Designing a nanobody against a bacterial nuclear transport factor 2 family protein

Target sequence: MIENDADEIGRFMADDWTIVGSDGSIGDKATFLGLVRSETLTHDVMESGDFNVRVYGDSAVVTSHGVSGGKYQGQPFREVERVSCVFVRQGGEWKCVLTHLSRIATSAPPNS

Starting nanobody, numbered sequentially along the chain: QVQLVESGGGLVQPGGSLRLSCAASGFTIDLAIMGWYRQAPGKQRELVARFFTPHNIKYADSVKGRFTISGDNAKNTVYLQMNSLKPEDTAVYYCNAKDLEEAEGDNYPEYWGQGTQVTVSS

Predicted complex (target, then binder):
Amino acid sequence: MIENDADEIGRFMADDWTIVGSDGSIGDKATFLGLVRSETLTHDVMESGDFNVRVYGDSAVVTSHGVSGGKYQGQPFREVERVSCVFVRQGGEWKCVLTHLSRIATSAPPNS
Amino acid sequence: QVQLVESGGGLVQPGGSLRLSCAASGFTIDLAIMGWYRQAPGKQRELVARFFTPHNIKYADSVKGRFTISGDNAKNTVYLQMNSLKPEDTAVYYCNAKDLEEAEGDNYPEYWGQGTQVTVSS
């Protein structure tokens, strides 16, 4: 069951997919899917909107505004982010090759 | 021509389960935002679940923990697994697709299925 979830996620990713986190870290597909299979990383919200899409032949750039949340190493997280994804058509299918996250800063409440 | 064909609706008792399917043709779902919406009589259509990639899923608060959206790119089909159904879930459920491959910026073709009735009553 957990392995099937990771397999489904992996089908959307190219073999050389990478993710750039808001802290500048870079992850790869094998490490990311390992975290999902072990339940070290889980998600219970992945909300997004304001999609902008640009298609250039066999590549596409998708940007969006999103909220992600879940648990990492048992600790809850919630992030508001600008998300960029690059897709490439491979073997007749669109695969994600890059995910880039940029945290959206929120203002502190005015009385601080 | 684009079609979205829903199936799997029906009559079920409270606490029961149903699995809705939406088979897409005329475009591929691998670069599309797929969703399920519902409309009860006298109410506005509301989002139930939206799926772009495994990292871009949204659920209405009223269905979180009970409903799961998923996609099967090989079958070009999206599913809605509905568990612990309540009378309040009674509605016509519609499949929706935004075809991002045919997008121009933030304008993309949008398609709707015909709807499938879900009725939860004893």

Every structure and effect on binding here is a computed prediction, not a measurement.

1. Binder Pro54 touches target Ile9 and Phe12, His55 touches target Phe32 and Met46, and Ala103 touches target Val53. Does mutating proline 54 to asparagine, histidine 55 to glycine and alanine 103 to glycine strengthen binding? Result: Yes, predicted binding improves, making this the reference, the design later steps build on. The binder shifts, Asn54 meets target Cys85, and Asp106 and Tyr108 gain hydrogen bonds that may offset the lost packing.

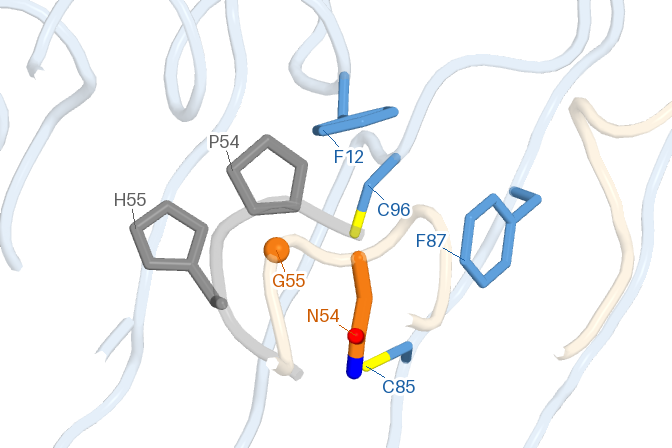
Proline 54 to asparagine and histidine 55 to glycine (old side chains gray, new orange), with target Phe12 and Cys85 (blue). Dashes in these pictures mark polar contacts in a single prediction; the discussion ignores those that don't recur across predictions.

2. Binder Asp30, Asn56 and Gly105 hydrogen-bond to target Trp94, Ser48 and Val53 respectively, while Tyr59 touches target Ile2. Is combining aspartate 30 to glutamate, asparagine 56 to tyrosine, tyrosine 59 to phenylalanine and glycine 105 to serine worthwhile for tighter binding? Result: No, predicted binding is far worse, with no reliable placement. Disturbed hydrogen bonds may contribute.

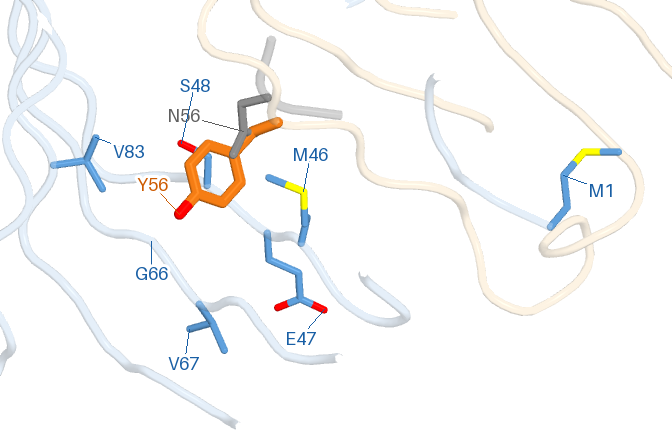
Asparagine 56 to tyrosine, with target Met46 and Ser48.

3. Binder Asn54 touches target Cys85 and Asn56 bonds to target Ser48; Gly55 and Glu102 lack steady partners. Can you order asparagine 54 to proline, glycine 55 to histidine, asparagine 56 to phenylalanine and glutamate 102 to tyrosine without losing binding? Result: Yes, predicted binding holds about steady, and the reference stays. Phe56 nestles against target Phe51, Val62 and Phe87, but the shifted binder loses Asp30's bond to target Trp94, perhaps cancelling the gain.

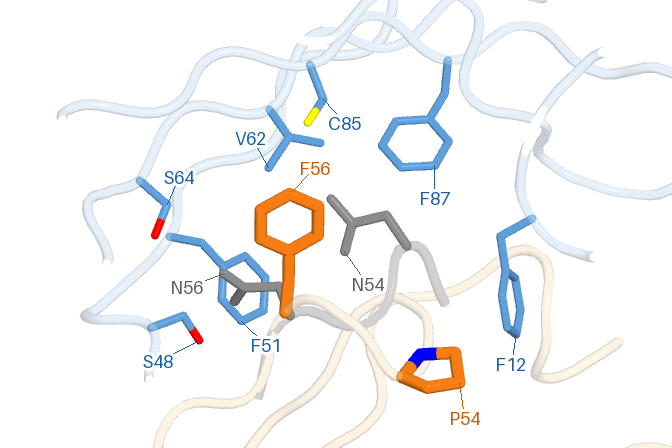
Asparagine 56 to phenylalanine and asparagine 54 to proline, with target Phe12 and Phe87.

4. Binder Phe51 and Asn54 touch target Phe12 and Cys85; Lys58 and Glu101 form salt bridges with target Glu47 and Arg89. Do phenylalanine 51 to lysine, asparagine 54 to arginine, lysine 58 to alanine and glutamate 101 to phenylalanine make a weaker or stronger partner? Result: Much weaker, by prediction, with no convincing complex. Removing salt bridges while putting charges beside nonpolar residues probably hurts.

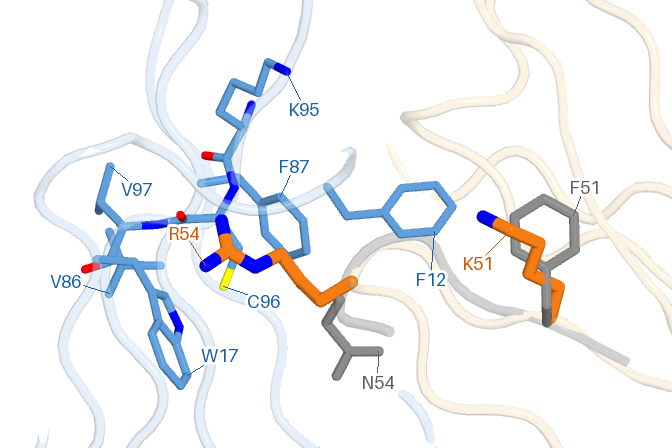
Asparagine 54 to arginine and phenylalanine 51 to lysine, with target Phe12 and Phe87.

5. Binder Leu31 rests against target Phe87 and Trp94, while Arg50 and Tyr108 hydrogen-bond to the target's backbone. Do leucine 31 to serine, arginine 50 to lysine and tyrosine 108 to phenylalanine leave less affinity? Result: Yes, far less is predicted, and the binder's position is uncertain. Serine probably covers the aromatic patch poorly, and phenylalanine lacks tyrosine's bonding hydroxyl.

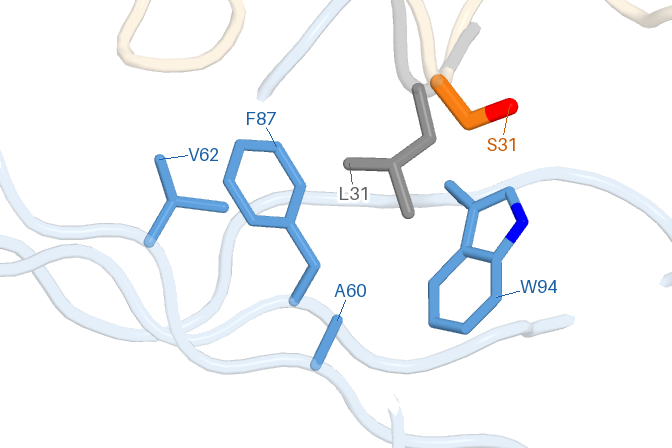
Leucine 31 to serine, with target Phe87 and Trp94.

6. Binder Thr53 touches target Phe12, Asn56 and Tyr108 bond to target Ser48 and Phe51, and Lys98 has no steady partner. Do threonine 53 to leucine, asparagine 56 to phenylalanine, lysine 98 to glutamate and tyrosine 108 to leucine strengthen binding? Result: Yes, stronger binding is predicted, and this becomes the reference. The binder shifts: Leu53 meets target Val62 and Phe87, Leu108 covers target Phe51 and Val53, and Phe56 settles among target Asn4, Ile9, Phe32, His43 and Met46. Burying nonpolar surface probably helps, though no single mutation can be credited.

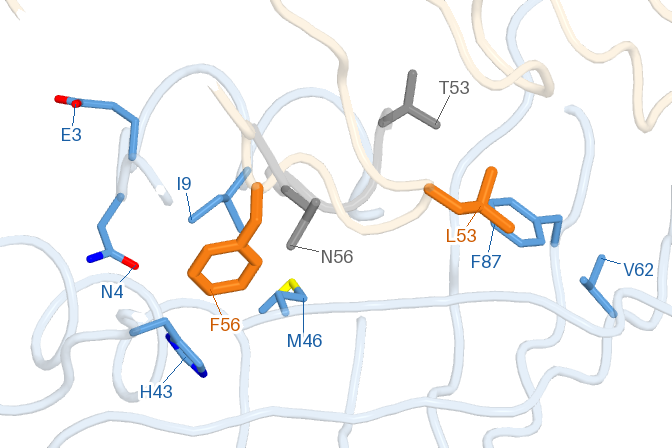
Asparagine 56 to phenylalanine and threonine 53 to leucine, with target Ile9, Met46 and Phe87.

7. Binder Phe51 grazes target Glu8, Arg11 and Phe12. Is phenylalanine 51 to methionine worth synthesizing for tighter binding? Result: Probably not; computed binding looks unchanged, so the reference stays. Methionine lies against target Glu8 and Phe12, suggesting either nonpolar side chain serves.

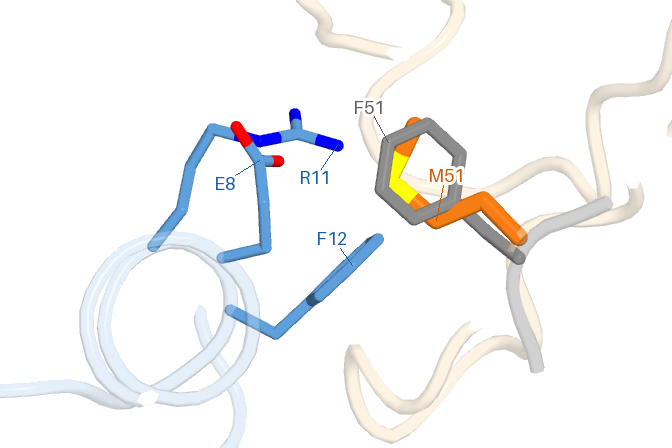
Phenylalanine 51 to methionine, with target Glu8, Arg11 and Phe12.

8. Binder Thr28 only brushes target Trp94. Can you order threonine 28 to leucine without losing binding? Result: Yes, binding is expected to improve, and this becomes the reference. Leu28 presses against target Trp94, probably because its longer, nonpolar side chain reaches the ring better.

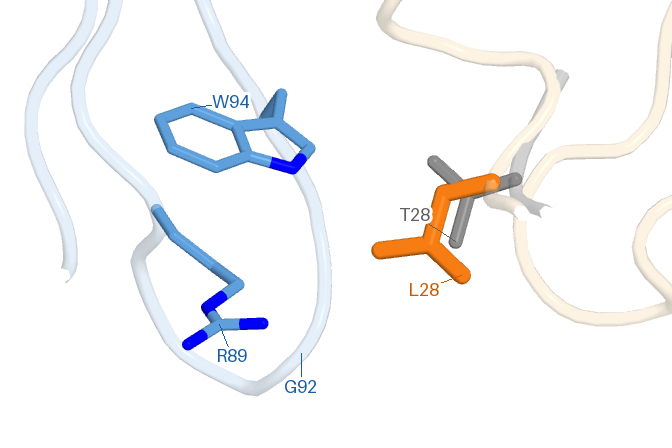
Threonine 28 to leucine, with target Trp94.

9. Binder Leu28 touches target Trp94, Tyr59 target Met1 and Glu3, and Leu100 target Val53 and Val62; Glu101 pairs with target Arg89. Do leucine 28 to glutamine, tyrosine 59 to serine, leucine 100 to phenylalanine and glutamate 101 to glycine make a weaker or stronger partner? Result: Far weaker, as modelled, with no dependable arrangement. Losing the salt bridge and altering the packing may both matter.

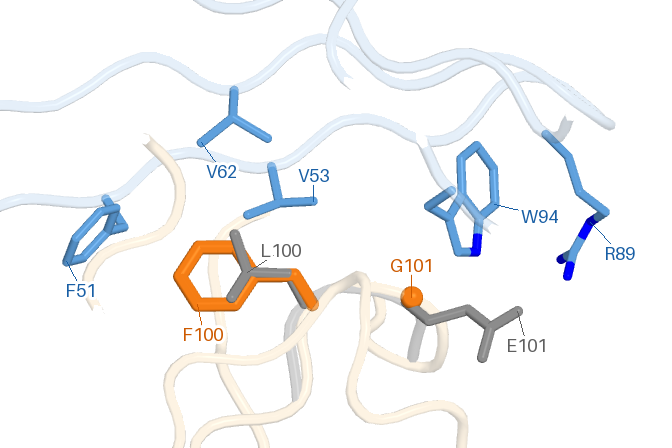
Leucine 100 to phenylalanine and glutamate 101 to glycine, with target Val53 and Arg89.

10. Binder Leu31 touches target Phe87 and Trp94, Phe52 touches target Ile2, Met46 and Glu47, and Asp106 bonds to target Asn52. Do leucine 31 to isoleucine, phenylalanine 52 to tyrosine and aspartate 106 to threonine leave less affinity? Result: Yes, predicted affinity falls sharply. Ile31 and Tyr52 keep most contacts, but Thr106 loses the hydrogen bond and Asp30 nears the similarly charged target Glu93, both plausible costs.

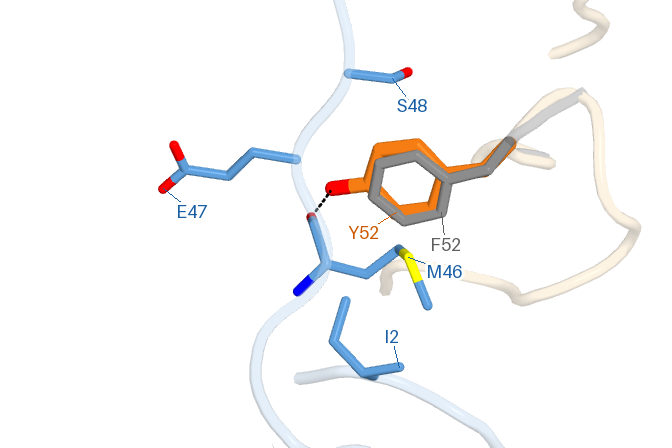
Phenylalanine 52 to tyrosine, with target Ile2 and Met46.

11. Binder Leu53 and Lys58 touch target Phe87 and Ile2, and Asp106 bonds to target Asn52. Do leucine 53 to methionine, lysine 58 to glutamate and aspartate 106 to glycine strengthen binding? Result: No, predicted binding weakens greatly. The binder sits differently, with Glu58 near target Asp50. Charge repulsion and the lost hydrogen bond may be responsible.

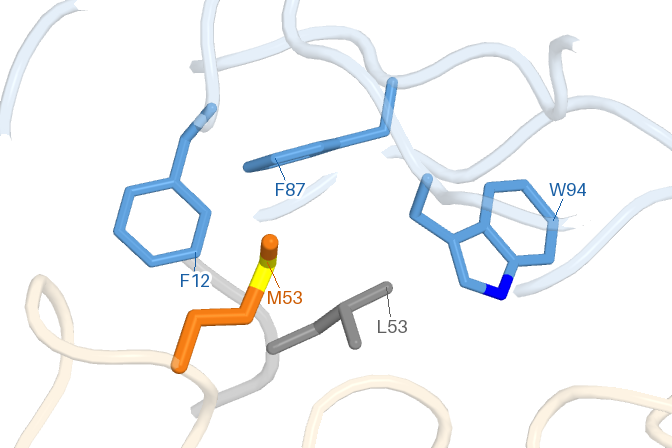
Leucine 53 to methionine, with target Phe87.

12. Binder Asn54 lies against target Phe12. Is asparagine 54 to tyrosine worth synthesizing for tighter binding? Result: No, it is predicted to bind far worse. Tyr54 reaches target Val83, Cys85 and Phe87, but binder Ile57, Asp61 and Leu100 lose contacts. Accommodating the ring may strain the fit elsewhere.

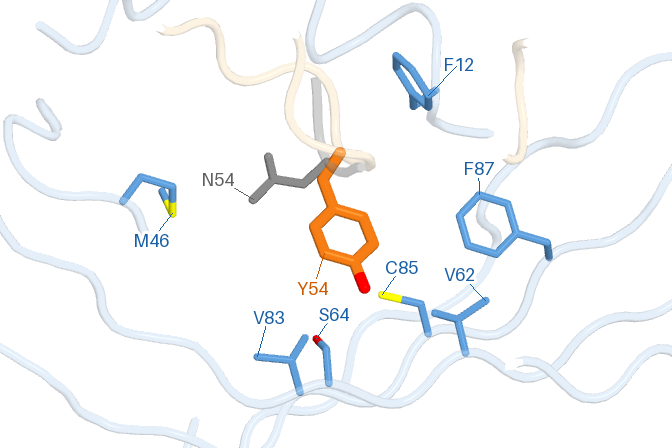
Asparagine 54 to tyrosine, with target Val83, Cys85 and Phe87.

13. Binder Leu28 and Asn54 touch target Trp94 and Phe12, Glu104 skims target Val53, and Glu102 lacks a steady partner. Can you order leucine 28 to threonine, asparagine 54 to proline, glutamate 102 to tyrosine and glutamate 104 to aspartate without losing binding? Result: No, expected binding drops steeply. The binder docks differently and Thr28 leaves target Trp94, which may explain part of the loss.

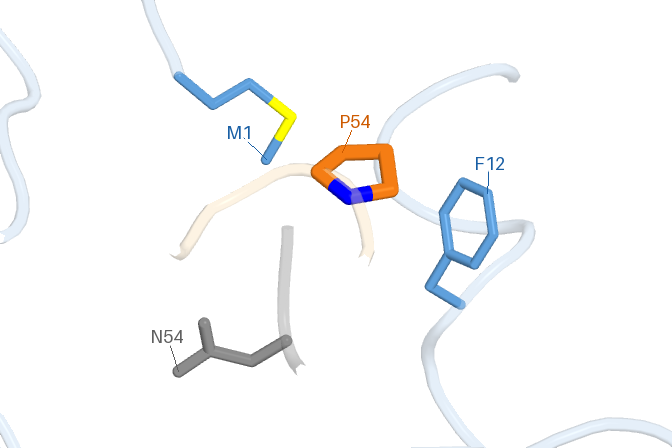
Asparagine 54 to proline, with target Met1 and Phe12.

14. Binder Arg50 grazes target Ser48, Phe52 touches target Ile2, Met46 and Glu47, and Leu53 touches target Phe87. Do arginine 50 to glycine, phenylalanine 52 to isoleucine and leucine 53 to proline make a weaker or stronger partner? Result: Much weaker, by prediction, with no trustworthy placement. Glycine and proline may distort this binding loop.

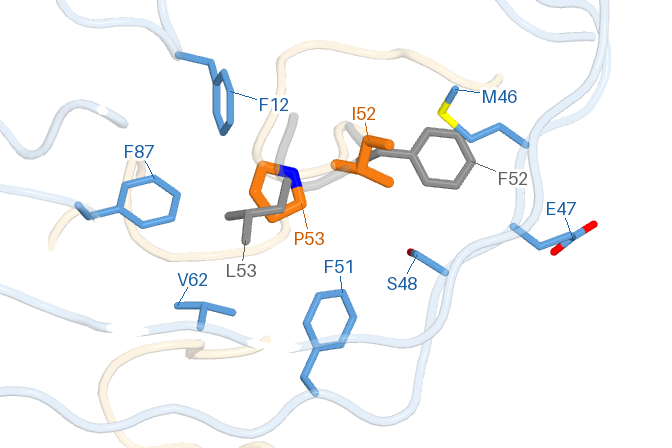
Phenylalanine 52 to isoleucine and leucine 53 to proline, with target Met46 and Phe87.

15. Binder Leu28 and Leu53 touch target Trp94 and Phe87, Gly103 brushes target Val53, and Asp106 bonds to target Asn52. Do leucine 28 to threonine, leucine 53 to serine, glycine 103 to alanine and aspartate 106 to glycine leave less affinity? Result: Yes, computed affinity is far lower. The binder shifts and Ala103 meets target Val53, probably too little to replace both leucines and the hydrogen bond.

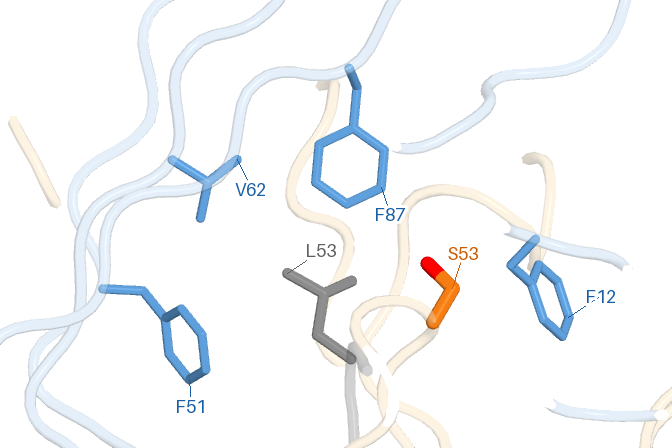
Leucine 53 to serine, with target Phe12 and Phe87.

16. Binder Gly55 lightly touches target Glu8, Ile9 and Phe12. Does glycine 55 to valine strengthen binding? Result: No, predicted binding weakens. Val55 contacts target Phe12, but the binder sits differently, suggesting a branched side chain fits the reference arrangement poorly.

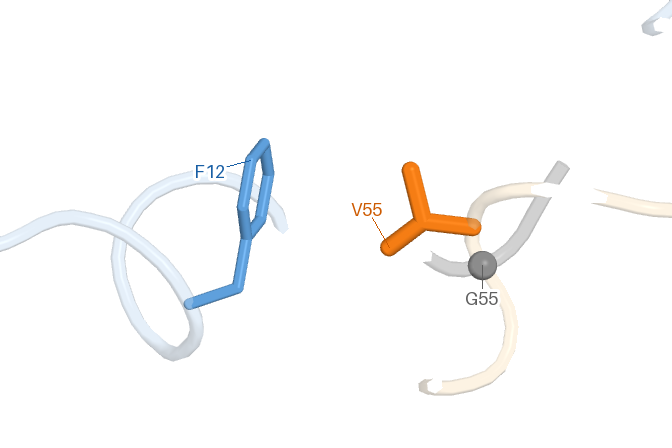
Glycine 55 to valine, with target Phe12.

The best design is the reference from step 8, which carries the mutations of steps 1, 6 and 8 and is predicted to bind far better than the start.

Final sequence: QVQLVESGGGLVQPGGSLRLSCAASGFLIDLAIMGWYRQAPGKQRELVARFFLNGFIKYADSVKGRFTISGDNAKNTVYLQMNSLKPEDTAVYYCNAEDLEEGEGDNLPEYWGQGTQVTVSS

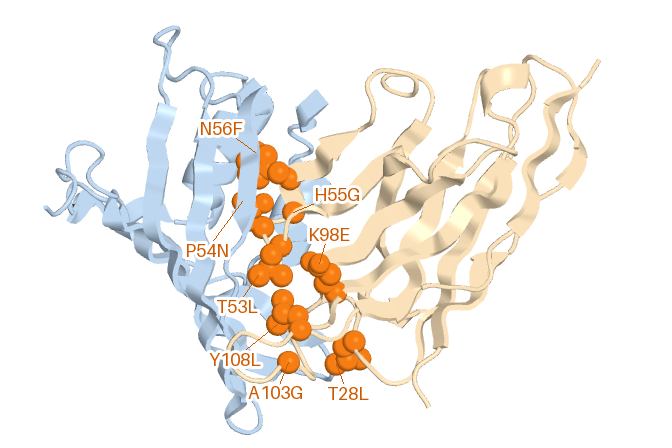
The final complex, target pale blue and binder pale orange, with side chains that differ from the start as orange spheres.

Against this target, the predictions favor nonpolar side chains over its hydrophobic patches: binder Leu28, Leu31 and Leu53 over target Trp94 and Phe87; Phe52 against target Ile2 and Met46; Phe56 among target Ile9, Phe32 and Met46; and Leu100 and Leu108 around target Val53. Only Leu28's benefit is shown in isolation.

They also favor keeping the polar links from binder Asp30 to target Trp94, Glu101 to target Arg89 and Asp106 to target Asn52, along with the backbone hydrogen bonds of binder Ile57, Tyr59 and Gly105. Binder position 51 accepts phenylalanine or methionine, while 54 and 55 do well as asparagine and glycine.

The predictions argue against tyrosine at 54 and valine at 55. Less certainly, since those mutations come in groups, they also disfavor making the leucines polar or placing acidic side chains beside the target's own.